Student: The target is the bacterial bleomycin resistance protein: MANLYRITPFMHVPDFEKALWFFTDVLGFELYFRTPNYAYVRREQAAFRILENMGDDGAPPGNRRFCYYIDVEDVDAIAEELAPKAPLLNDGDIYGPIDQMYGQRELMVVAPDGNLLVFGQDISKR

The starting minibinder is: MRYRFVRRFLRRMLRLGYRLLDTRRGRREFRRELKREFRRTRREIRDREEKRQLKEAFDQVYKQLKRVIGKDGRQARMVLNQLRMLINYFRR

The predicted pose of the binder on its target:
């Protein structure tokens, strides 16, 4: 029997409330649990732990601009869902979907904290 | 190794990307260098398939670059991430 069933990456963010809004109101994730500076958000099988990190002690804020890849069955459906949300983001923060040479069809979204989220659909068998 | 010219092109562009993509002036310079390096690299390639792959890689990077060229640079990592993925793709 499998014991490991999910990875839930920490996303360190400089503005916790903005990040939570982004995940819930823009990306449609559900808030399962929060404290004043920590949240667990999930949508279907994808989940994140949002943790406030304002860059104390000379360290820069946030994760220093990570990329998080979310595998999806239908990236065009995600793009259609997010299209009316584009005015809520900065111009150019949503791009795609695009067919990459490495066999993935990708929709790229820059989060408010500067992290890159990639929604990727495997098309290597096409 | 096959595709060594394509990988060399992509690695050069990745190094330039880390230096140039932070500023608007740098992004414009990166676009110029991308086109210059593409033409230079293409002239060196004899293998027909490698030429085709170079063109496709260039077109994808150029399309991605257009998203950031006139913006505030937040989207620069789209280009950097793509370059790293492409370099890895051409290793095998």
């Amino acid at each position: 029997m499998a014991n490991l069933y999910r990875i839930t990456p920490f996303m360190h963010v400089p503005d916790f409330e903005k990040a939570l809004w982004f995940f819930t109101d823009v990306l449609g994730f559900e808030l399962y649990f929060r404290t004043p500076n920590y949240a667990y958000v999930r949508r279907e099988q994808a989940a994140f732990r949002i943790l406030e990190n304002m860059g104390d002690d000379g360290a820069p804020p946030g994760n220093r601009r990570f990329c998080y890849y979310i595998d999806v069955e239908d990236v065009d459906a995600i793009a259609e869902e997010l299209a009316p949300k584009a005015p809520l983001l900065n111009d150019g923060d949503i791009y795609g979907p695009i067919d990459q040479m490495y066999g993935q069809r990708e929709l790229m979204v820059v989060a408010p904290d500067g992290n890159l989220l990639v929604f990727g659909q495997d098309i290597s068998k096409r | 190794m096959r595709y060594r010219f394509v990988r060399r092109f992509l690695r050069r562009m990745l190094r330039l990307g880390y230096r140039l993509l932070d500023t608007r002036r740098g992004r414009r310079e990166f676009r110029r260098e991308l086109k210059r390096e593409f033409r230079r690299t293409r002239r060196e390639i004899r293998d027909r398939e490698e030429k085709r792959q170079l063109k496709e890689a260039f077109d994808q990077v150029y399309k991605q670059l257009k998203r950031v060229i006139g913006k505030d640079g937040r989207q620069a990592r789209m280009v950097l991430n793509q370059l790293r993925m492409l370099i890895n793709y051409f290793r095998r």

All structures and effects on binding here are computed predictions, not measurements.

Is glutamate in place of the binder's Leu86 a predicted upgrade?

Tutor: No, it's a large predicted downgrade. Leu86 rests against the target's Met101, and with glutamate the binder has no reliable placement. A charge probably suits that greasy neighbor poorly.

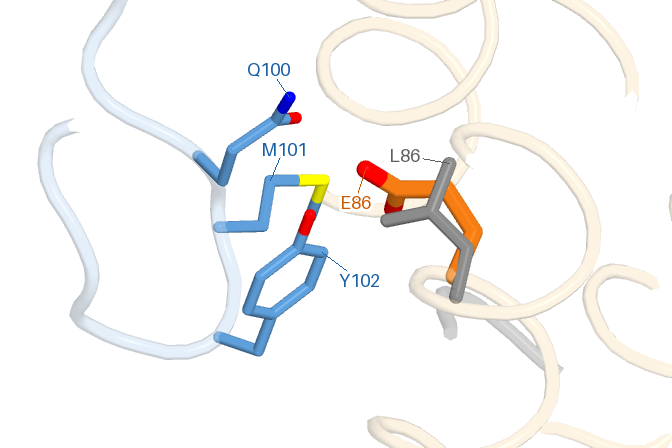
Glutamate in place of Leu86, overlaid on the earlier pose near target Gln100, Met101 and Tyr102, with the old side chain gray, the new orange and target residues blue. In every panel, a dashed line is a polar contact in that particular model; the text goes by what most predictions agree on, which may be fewer bonds.

Student: Could aspartate in place of Glu56 cost the binder some of its predicted grip?

Tutor: No, the modelled grip stays about as before. The shorter acid still reaches the target's Met101. The starting design remains the running best.

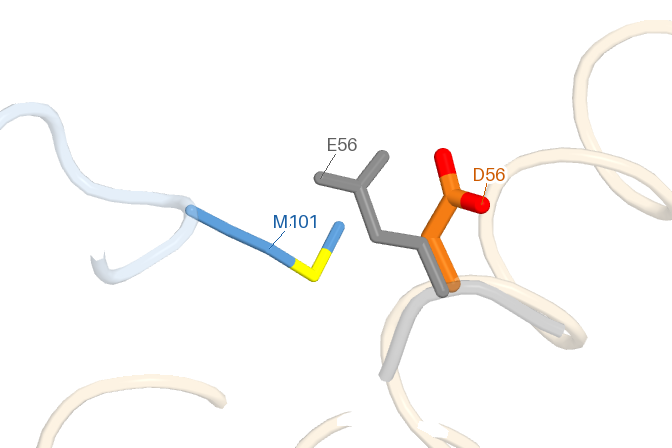
Aspartate in place of Glu56, with target Met101.

Student: Does serine in place of Gln53 impair predicted binding?

Tutor: No; predicted binding is left essentially intact. Either side chain only grazes the target's Met101, so little seems at stake. Gln53 stays.

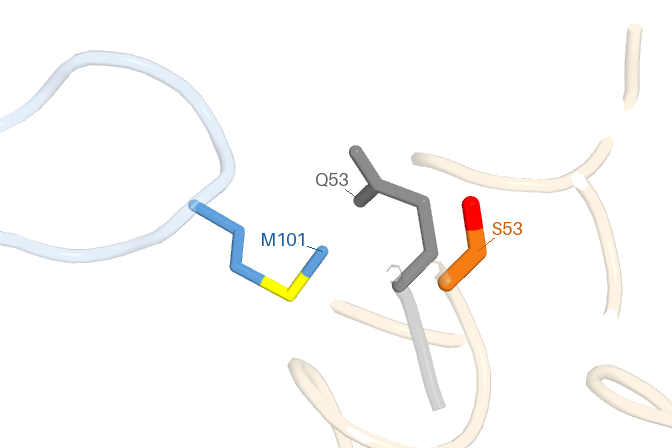
Serine in place of Gln53, with target Met101.

Student: Do tryptophan in place of Arg67, tyrosine in place of Gln75, isoleucine in place of Met85 and serine in place of Leu86 strengthen or weaken the modelled complex?

Tutor: They're predicted to weaken it. The original residues meet the target at Ile94 and Tyr95, Gly92 and Asp93, Tyr102, and Met101, respectively. The variant has no dependable pose, and no single substitution can take the blame.

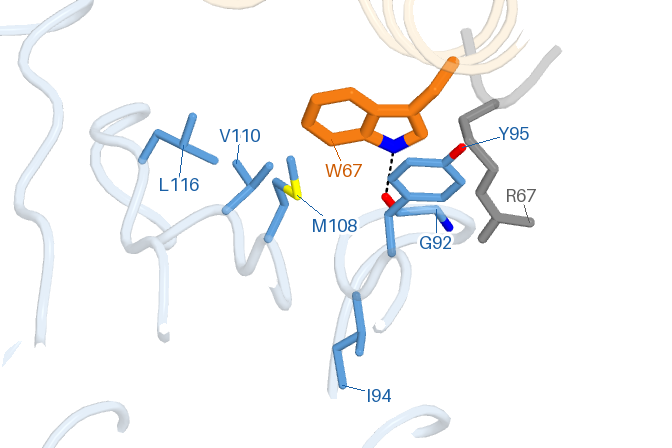
Tryptophan in place of Arg67, with target Gly92, Ile94 and Tyr95.

Student: Leucine in place of Ala57, glycine in place of Arg74 and lysine in place of Leu86: good or bad for predicted binding?

Tutor: Bad; predicted binding drops. Ala57 hardly reaches the target, but Arg74 forms a salt bridge with target Asp93, which glycine cannot do, and lysine again puts a charge where Leu86 sits. Either could matter, though the variant's placement is too uncertain to tell.

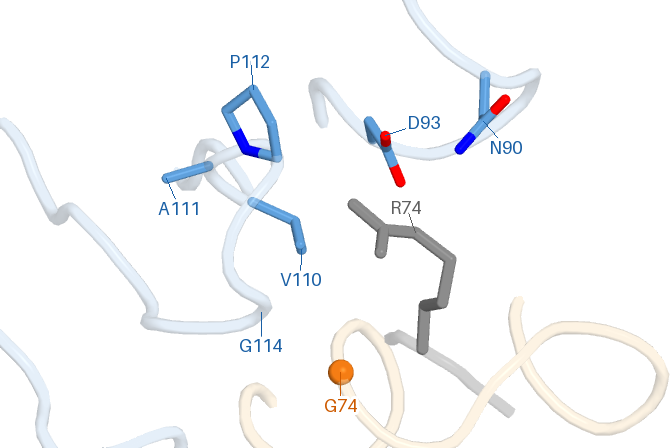
Glycine in place of Arg74, with target Asp93, Val110, Ala111 and Pro112.

Student: Are methionine in place of Arg67, glutamate in place of Gln75 and lysine in place of Met85 an expected upgrade over the running best?

Tutor: No, a large downgrade is expected. No trustworthy pose emerges, but methionine cannot replace arginine's hydrogen bond to the target's Ile94 backbone, glutamate may repel target Asp93, and lysine may sit poorly against target Tyr102.

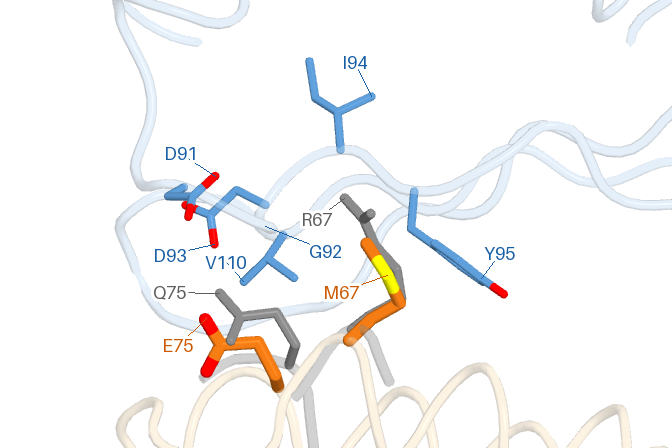
Glutamate in place of Gln75 and methionine in place of Arg67, with target Asp91 through Tyr95.

Student: Could asparagine in place of Arg77 cost the binder some modelled grip?

Tutor: No, the predicted grip tightens. Arg77, on helix 4, lies against the target's Arg65 and hydrogen bonds to the target backbone at Arg65 and Gly114. Asparagine bonds at Phe66 and Gly114 and touches both Arg65 and Leu116, while the binder's Asp22 gains a salt bridge to that arginine. Removing one positive charge from beside another plausibly helps. This becomes the running best.

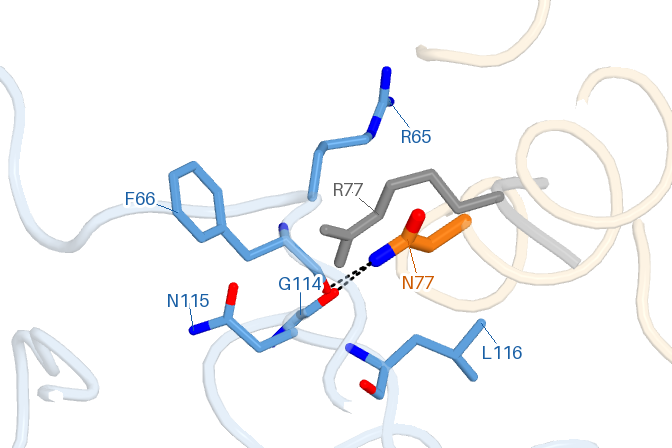
Asparagine in place of Arg77, with target Arg65, Phe66, Gly114 and Leu116.

Student: Does leucine in place of Tyr89 impair predicted binding?

Tutor: Yes, predicted binding is impaired. Both residues contact the target's Met101 and Tyr102, but the broad aromatic ring may cover them better. The binder's Asn77 also loses its hydrogen bond to target Gly114. Tyr89 stays.

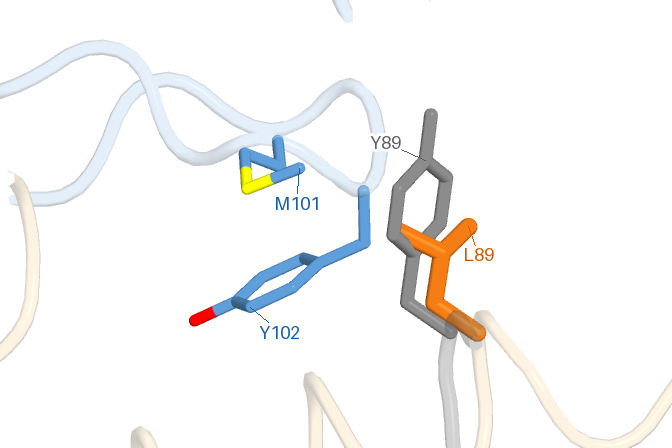
Leucine in place of Tyr89, with target Met101 and Tyr102.

Student: Do leucine in place of Gln64, histidine in place of Lys71 and serine in place of Gly73 strengthen or weaken the modelled complex?

Tutor: They're predicted to strengthen it, and all carry forward. On helix 3, leucine keeps glutamine's contact with target Tyr95, though not Met108. Histidine gives up a loop salt bridge to target Asp91, and position 73 has no lasting contact either way. A nonpolar partner may suit that tyrosine, but this step doesn't isolate it.

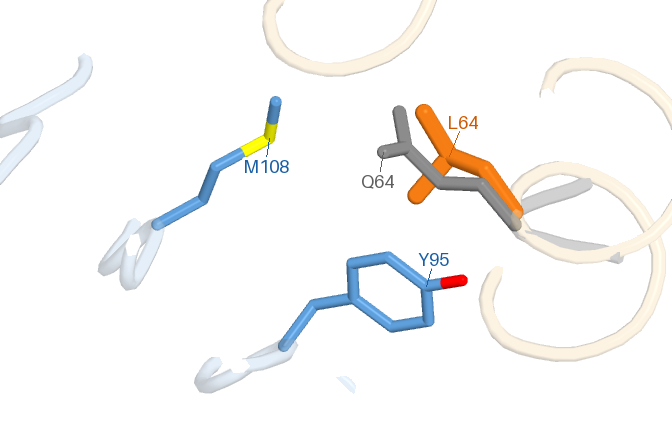
Leucine in place of Gln64, with target Tyr95 and Met108.

Student: Isoleucine in place of Val6, leucine in place of Gln53 and histidine in place of Arg67: good or bad for predicted binding?

Tutor: Good, predicted affinity rises, and all join the running best. Arg67 at this point pairs with target Asp91 and leans on Tyr95. Histidine keeps the tyrosine contact and hydrogen bonds to the target backbone at Gly92 and Ile94, while the binder's Leu64 now reaches target Met108. Position 6 is off the interface and 53 is marginal, so histidine is the likeliest contributor, though unproven.

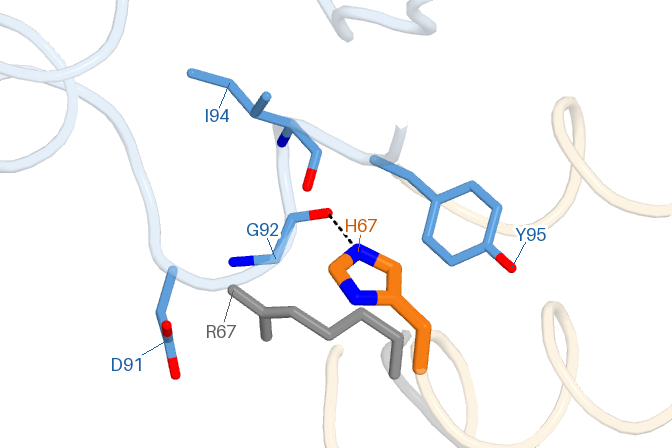
Histidine in place of Arg67, with target Asp91, Gly92, Ile94 and Tyr95.

Student: Are asparagine in place of Asp22, aspartate in place of Glu56 and phenylalanine in place of Met78 a predicted upgrade?

Tutor: No, they're a predicted downgrade. Phenylalanine adds target Val110 and Leu116 to methionine's contacts with Asp93, Tyr95 and Met108, but the binder's neighboring Asn77 loses hydrogen bonds to the target backbone. Position 22 trades its salt bridge with target Arg65 for a hydrogen bond. Since aspartate at 56 is neutral alone in the starting design, ring crowding or the lost charge seems more likely responsible.

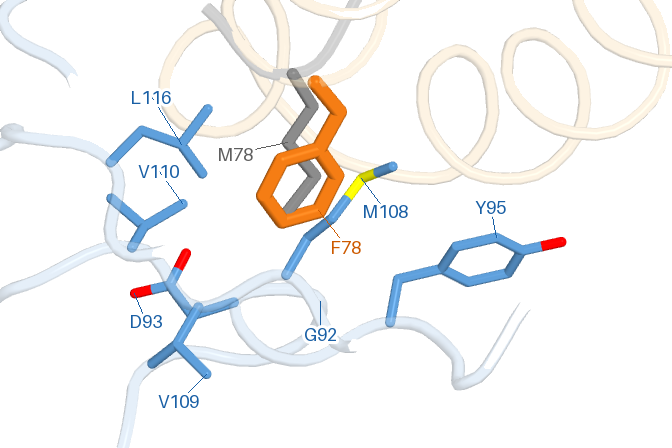
Phenylalanine in place of Met78, with target Tyr95, Met108, Val110 and Leu116.

Student: Could leucine in place of Phe5 cost some predicted grip?

Tutor: No, the computed grip hardly changes. Neither residue, on helix 1, makes lasting contact with the target. Phe5 stays.

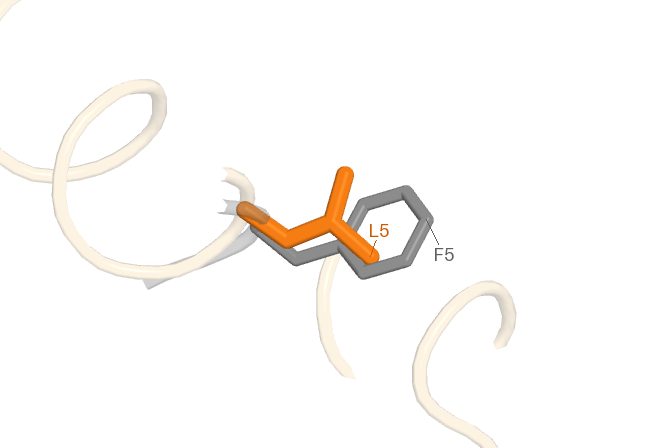
Leucine in place of Phe5, with no target residue close enough to draw.

Student: Do serine in place of Asp22, aspartate in place of Asn77 and leucine in place of Asn81 impair modelled binding?

Tutor: No; modelled binding stays about level. Position 22 loses its salt bridge to target Arg65, while aspartate at 77 forms one instead of asparagine's bonds to the backbone, perhaps compensating. Leucine at 81 keeps target Leu116 but lets go of Cys67. None carries forward.

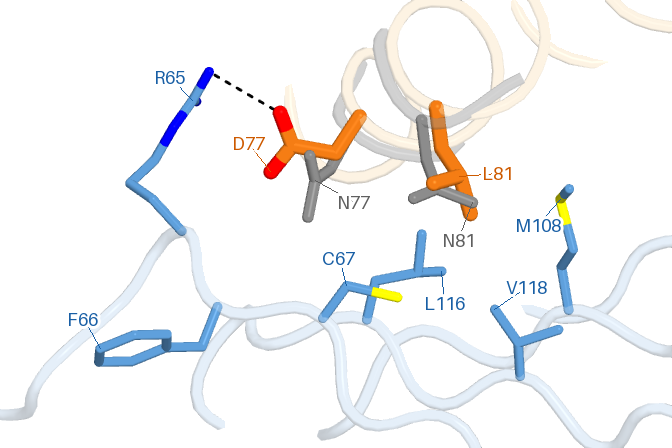
Aspartate in place of Asn77 and leucine in place of Asn81, with target Arg65, Cys67 and Leu116.

Student: Does methionine in place of each of Leu64, Arg74 and Tyr89 strengthen or weaken the predicted complex?

Tutor: It's predicted to weaken it greatly. Positions 64 and 89 keep their partners, but methionine at 74 only brushes the target, losing the salt bridge to Asp93 and hydrogen bonds to the Ala111 and Pro112 backbone. That probably adds to the cost of removing the binder's tyrosine ring.

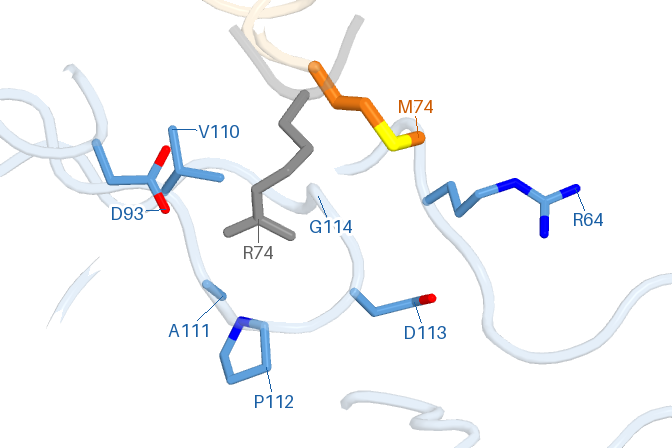
Methionine in place of Arg74, with target Asp93, Val110, Ala111 and Pro112.

Student: Methionine in place of Leu53, proline in place of Glu56, phenylalanine in place of Gln75 and threonine in place of Asn81: good or bad for expected binding?

Tutor: Bad; expected binding drops. Phenylalanine lies against target Gly92, Asp93 and Val110 but forfeits glutamine's hydrogen bond to the aspartate, and threonine scarcely reaches target Cys67 and Leu116. Positions 53 and 56 meet target Met101 as before, although proline may distort helix 3.

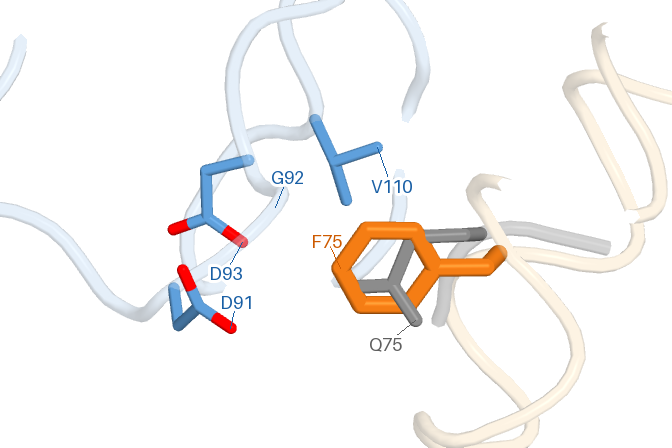
Phenylalanine in place of Gln75, with target Gly92, Asp93 and Val110.

Student: Are glutamine in place of Asn81, arginine in place of Gln82 and methionine in place of Tyr89 a computed upgrade?

Tutor: No, a computed downgrade. Each keeps its target partners: Cys67 and Leu116 for position 81, Gln100 for 82, and Met101 and Tyr102 for 89. Contacts elsewhere shift both ways and offer no clear explanation, though the result fits the other replacements of Tyr89.

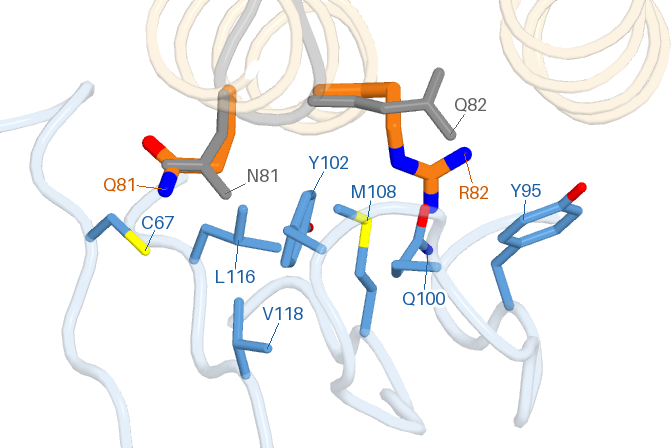
Glutamine in place of Asn81 and arginine in place of Gln82, with target Cys67, Gln100 and Leu116.

Student: Could phenylalanine in place of His67, glutamate in place of Gln75 and glutamine in place of Phe90 cost some modelled grip?

Tutor: Yes, the modelled grip loosens sharply. Phenylalanine still touches target Gly92 and Tyr95 but cannot make histidine's hydrogen bonds. Glutamate leaves target Asp93 for a salt bridge with target Arg64, and glutamine at 90 nearly loses target Met101. Any of these could contribute.

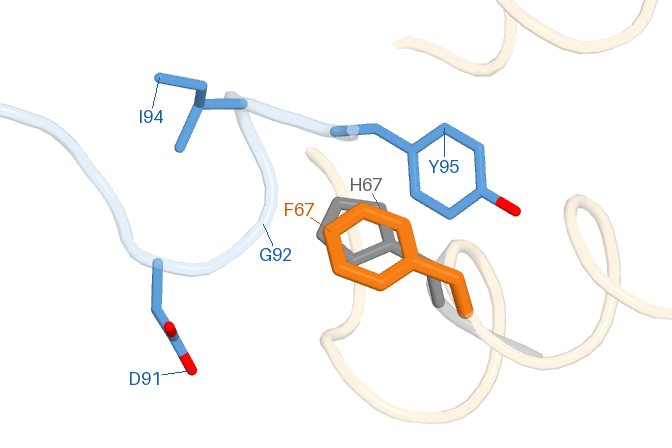
Phenylalanine in place of His67, with target Gly92, Ile94 and Tyr95.

Student: Do glutamate in place of Lys35, arginine in place of Glu37, glutamate in place of Arg40 and tyrosine in place of Asn88 impair predicted binding?

Tutor: No, they improve predicted binding and enter the running best. The first three sit on helix 2 and the other on helix 4, and none steadily touches the target before or after, so their contacts don't explain the gain. The effect may be indirect: the binder's Met78, for example, now reaches target Leu116, and its Gln75 bonds to the target's Gly92 backbone.

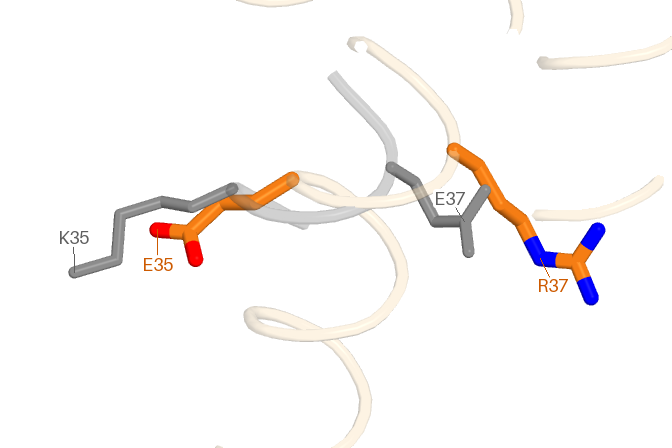
Glutamate in place of Lys35 and arginine in place of Glu37, with no target residue close enough to draw.

Student: Do glutamate in place of Leu64, alanine in place of Ser73 and glutamate in place of Arg74 strengthen or weaken the modelled complex?

Tutor: They're predicted to weaken it severely. Glutamate at 64 presses a charge against target Tyr95 and Met108, and alanine removes the hydrogen bond that serine now makes to target Arg64. Glutamate at 74 pairs with that arginine but abandons target Asp93 and Val110. The new salt bridge apparently cannot offset the losses.

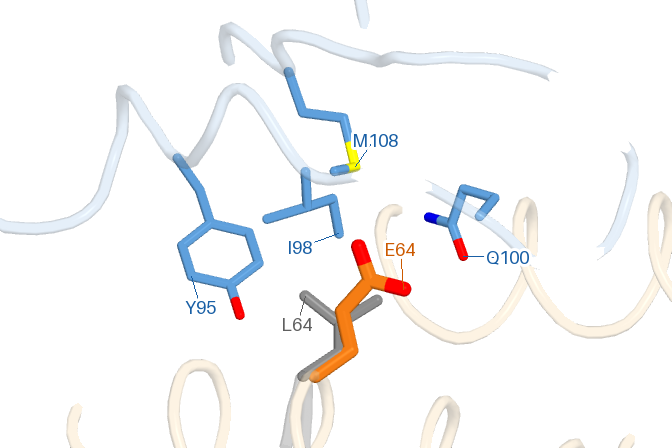
Glutamate in place of Leu64, with target Tyr95 and Met108.

Student: Which design comes out best overall?

Tutor: The one combining Ile6, Glu35, Arg37, Glu40, Leu53, Leu64, His67, His71, Ser73, Asn77 and Tyr88. It has a confidently modelled interface and far better predicted binding than the start.

Its sequence is: MRYRFIRRFLRRMLRLGYRLLDTRRGRREFRRELERRFRETRREIRDREEKRLLKEAFDQVYKLLKHVIGHDSRQANMVLNQLRMLIYYFRR

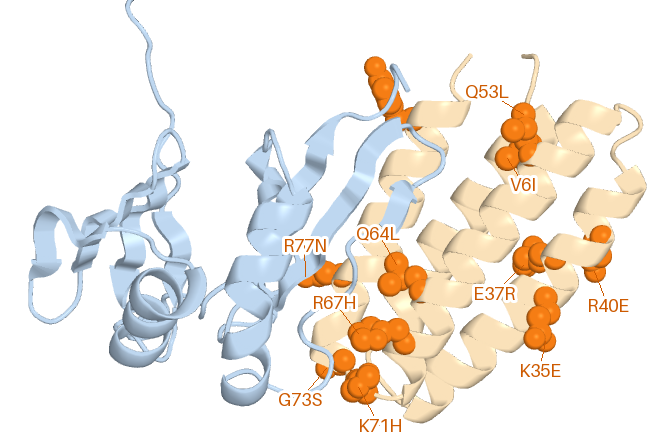
The whole final complex, with the target pale blue, the binder pale orange and side chains that differ from the start as orange spheres.

Student: What does this target want from a binder?

Tutor: The predictions favor an interface carried by helices 3 and 4. The target's Met101 and Tyr102 are covered by the binder's largely nonpolar Met85, Leu86, Tyr89 and Phe90, with the clearest evidence for leucine over an acid at 86 and tyrosine over leucine at 89. The binder's Leu64 and Met78 give similar cover to target Tyr95 and Met108.

Around those patches, they favor matched polar groups: histidine at 67 bonding to the target backbone, arginine at 74 and glutamine at 75 engaging target Asp93, and a short residue such as asparagine at 77 beside target Arg65. The binder's Gln60 and Gln82 add hydrogen bonds around target Gln100.

They disfavor charge on the nonpolar patches, arginine at 77, and replacing Arg74 or Gln75, although the evidence for those last two comes only from combined substitutions. Extra contacts from a bulkier ring are no guarantee of better predicted binding when hydrogen bonds are lost alongside.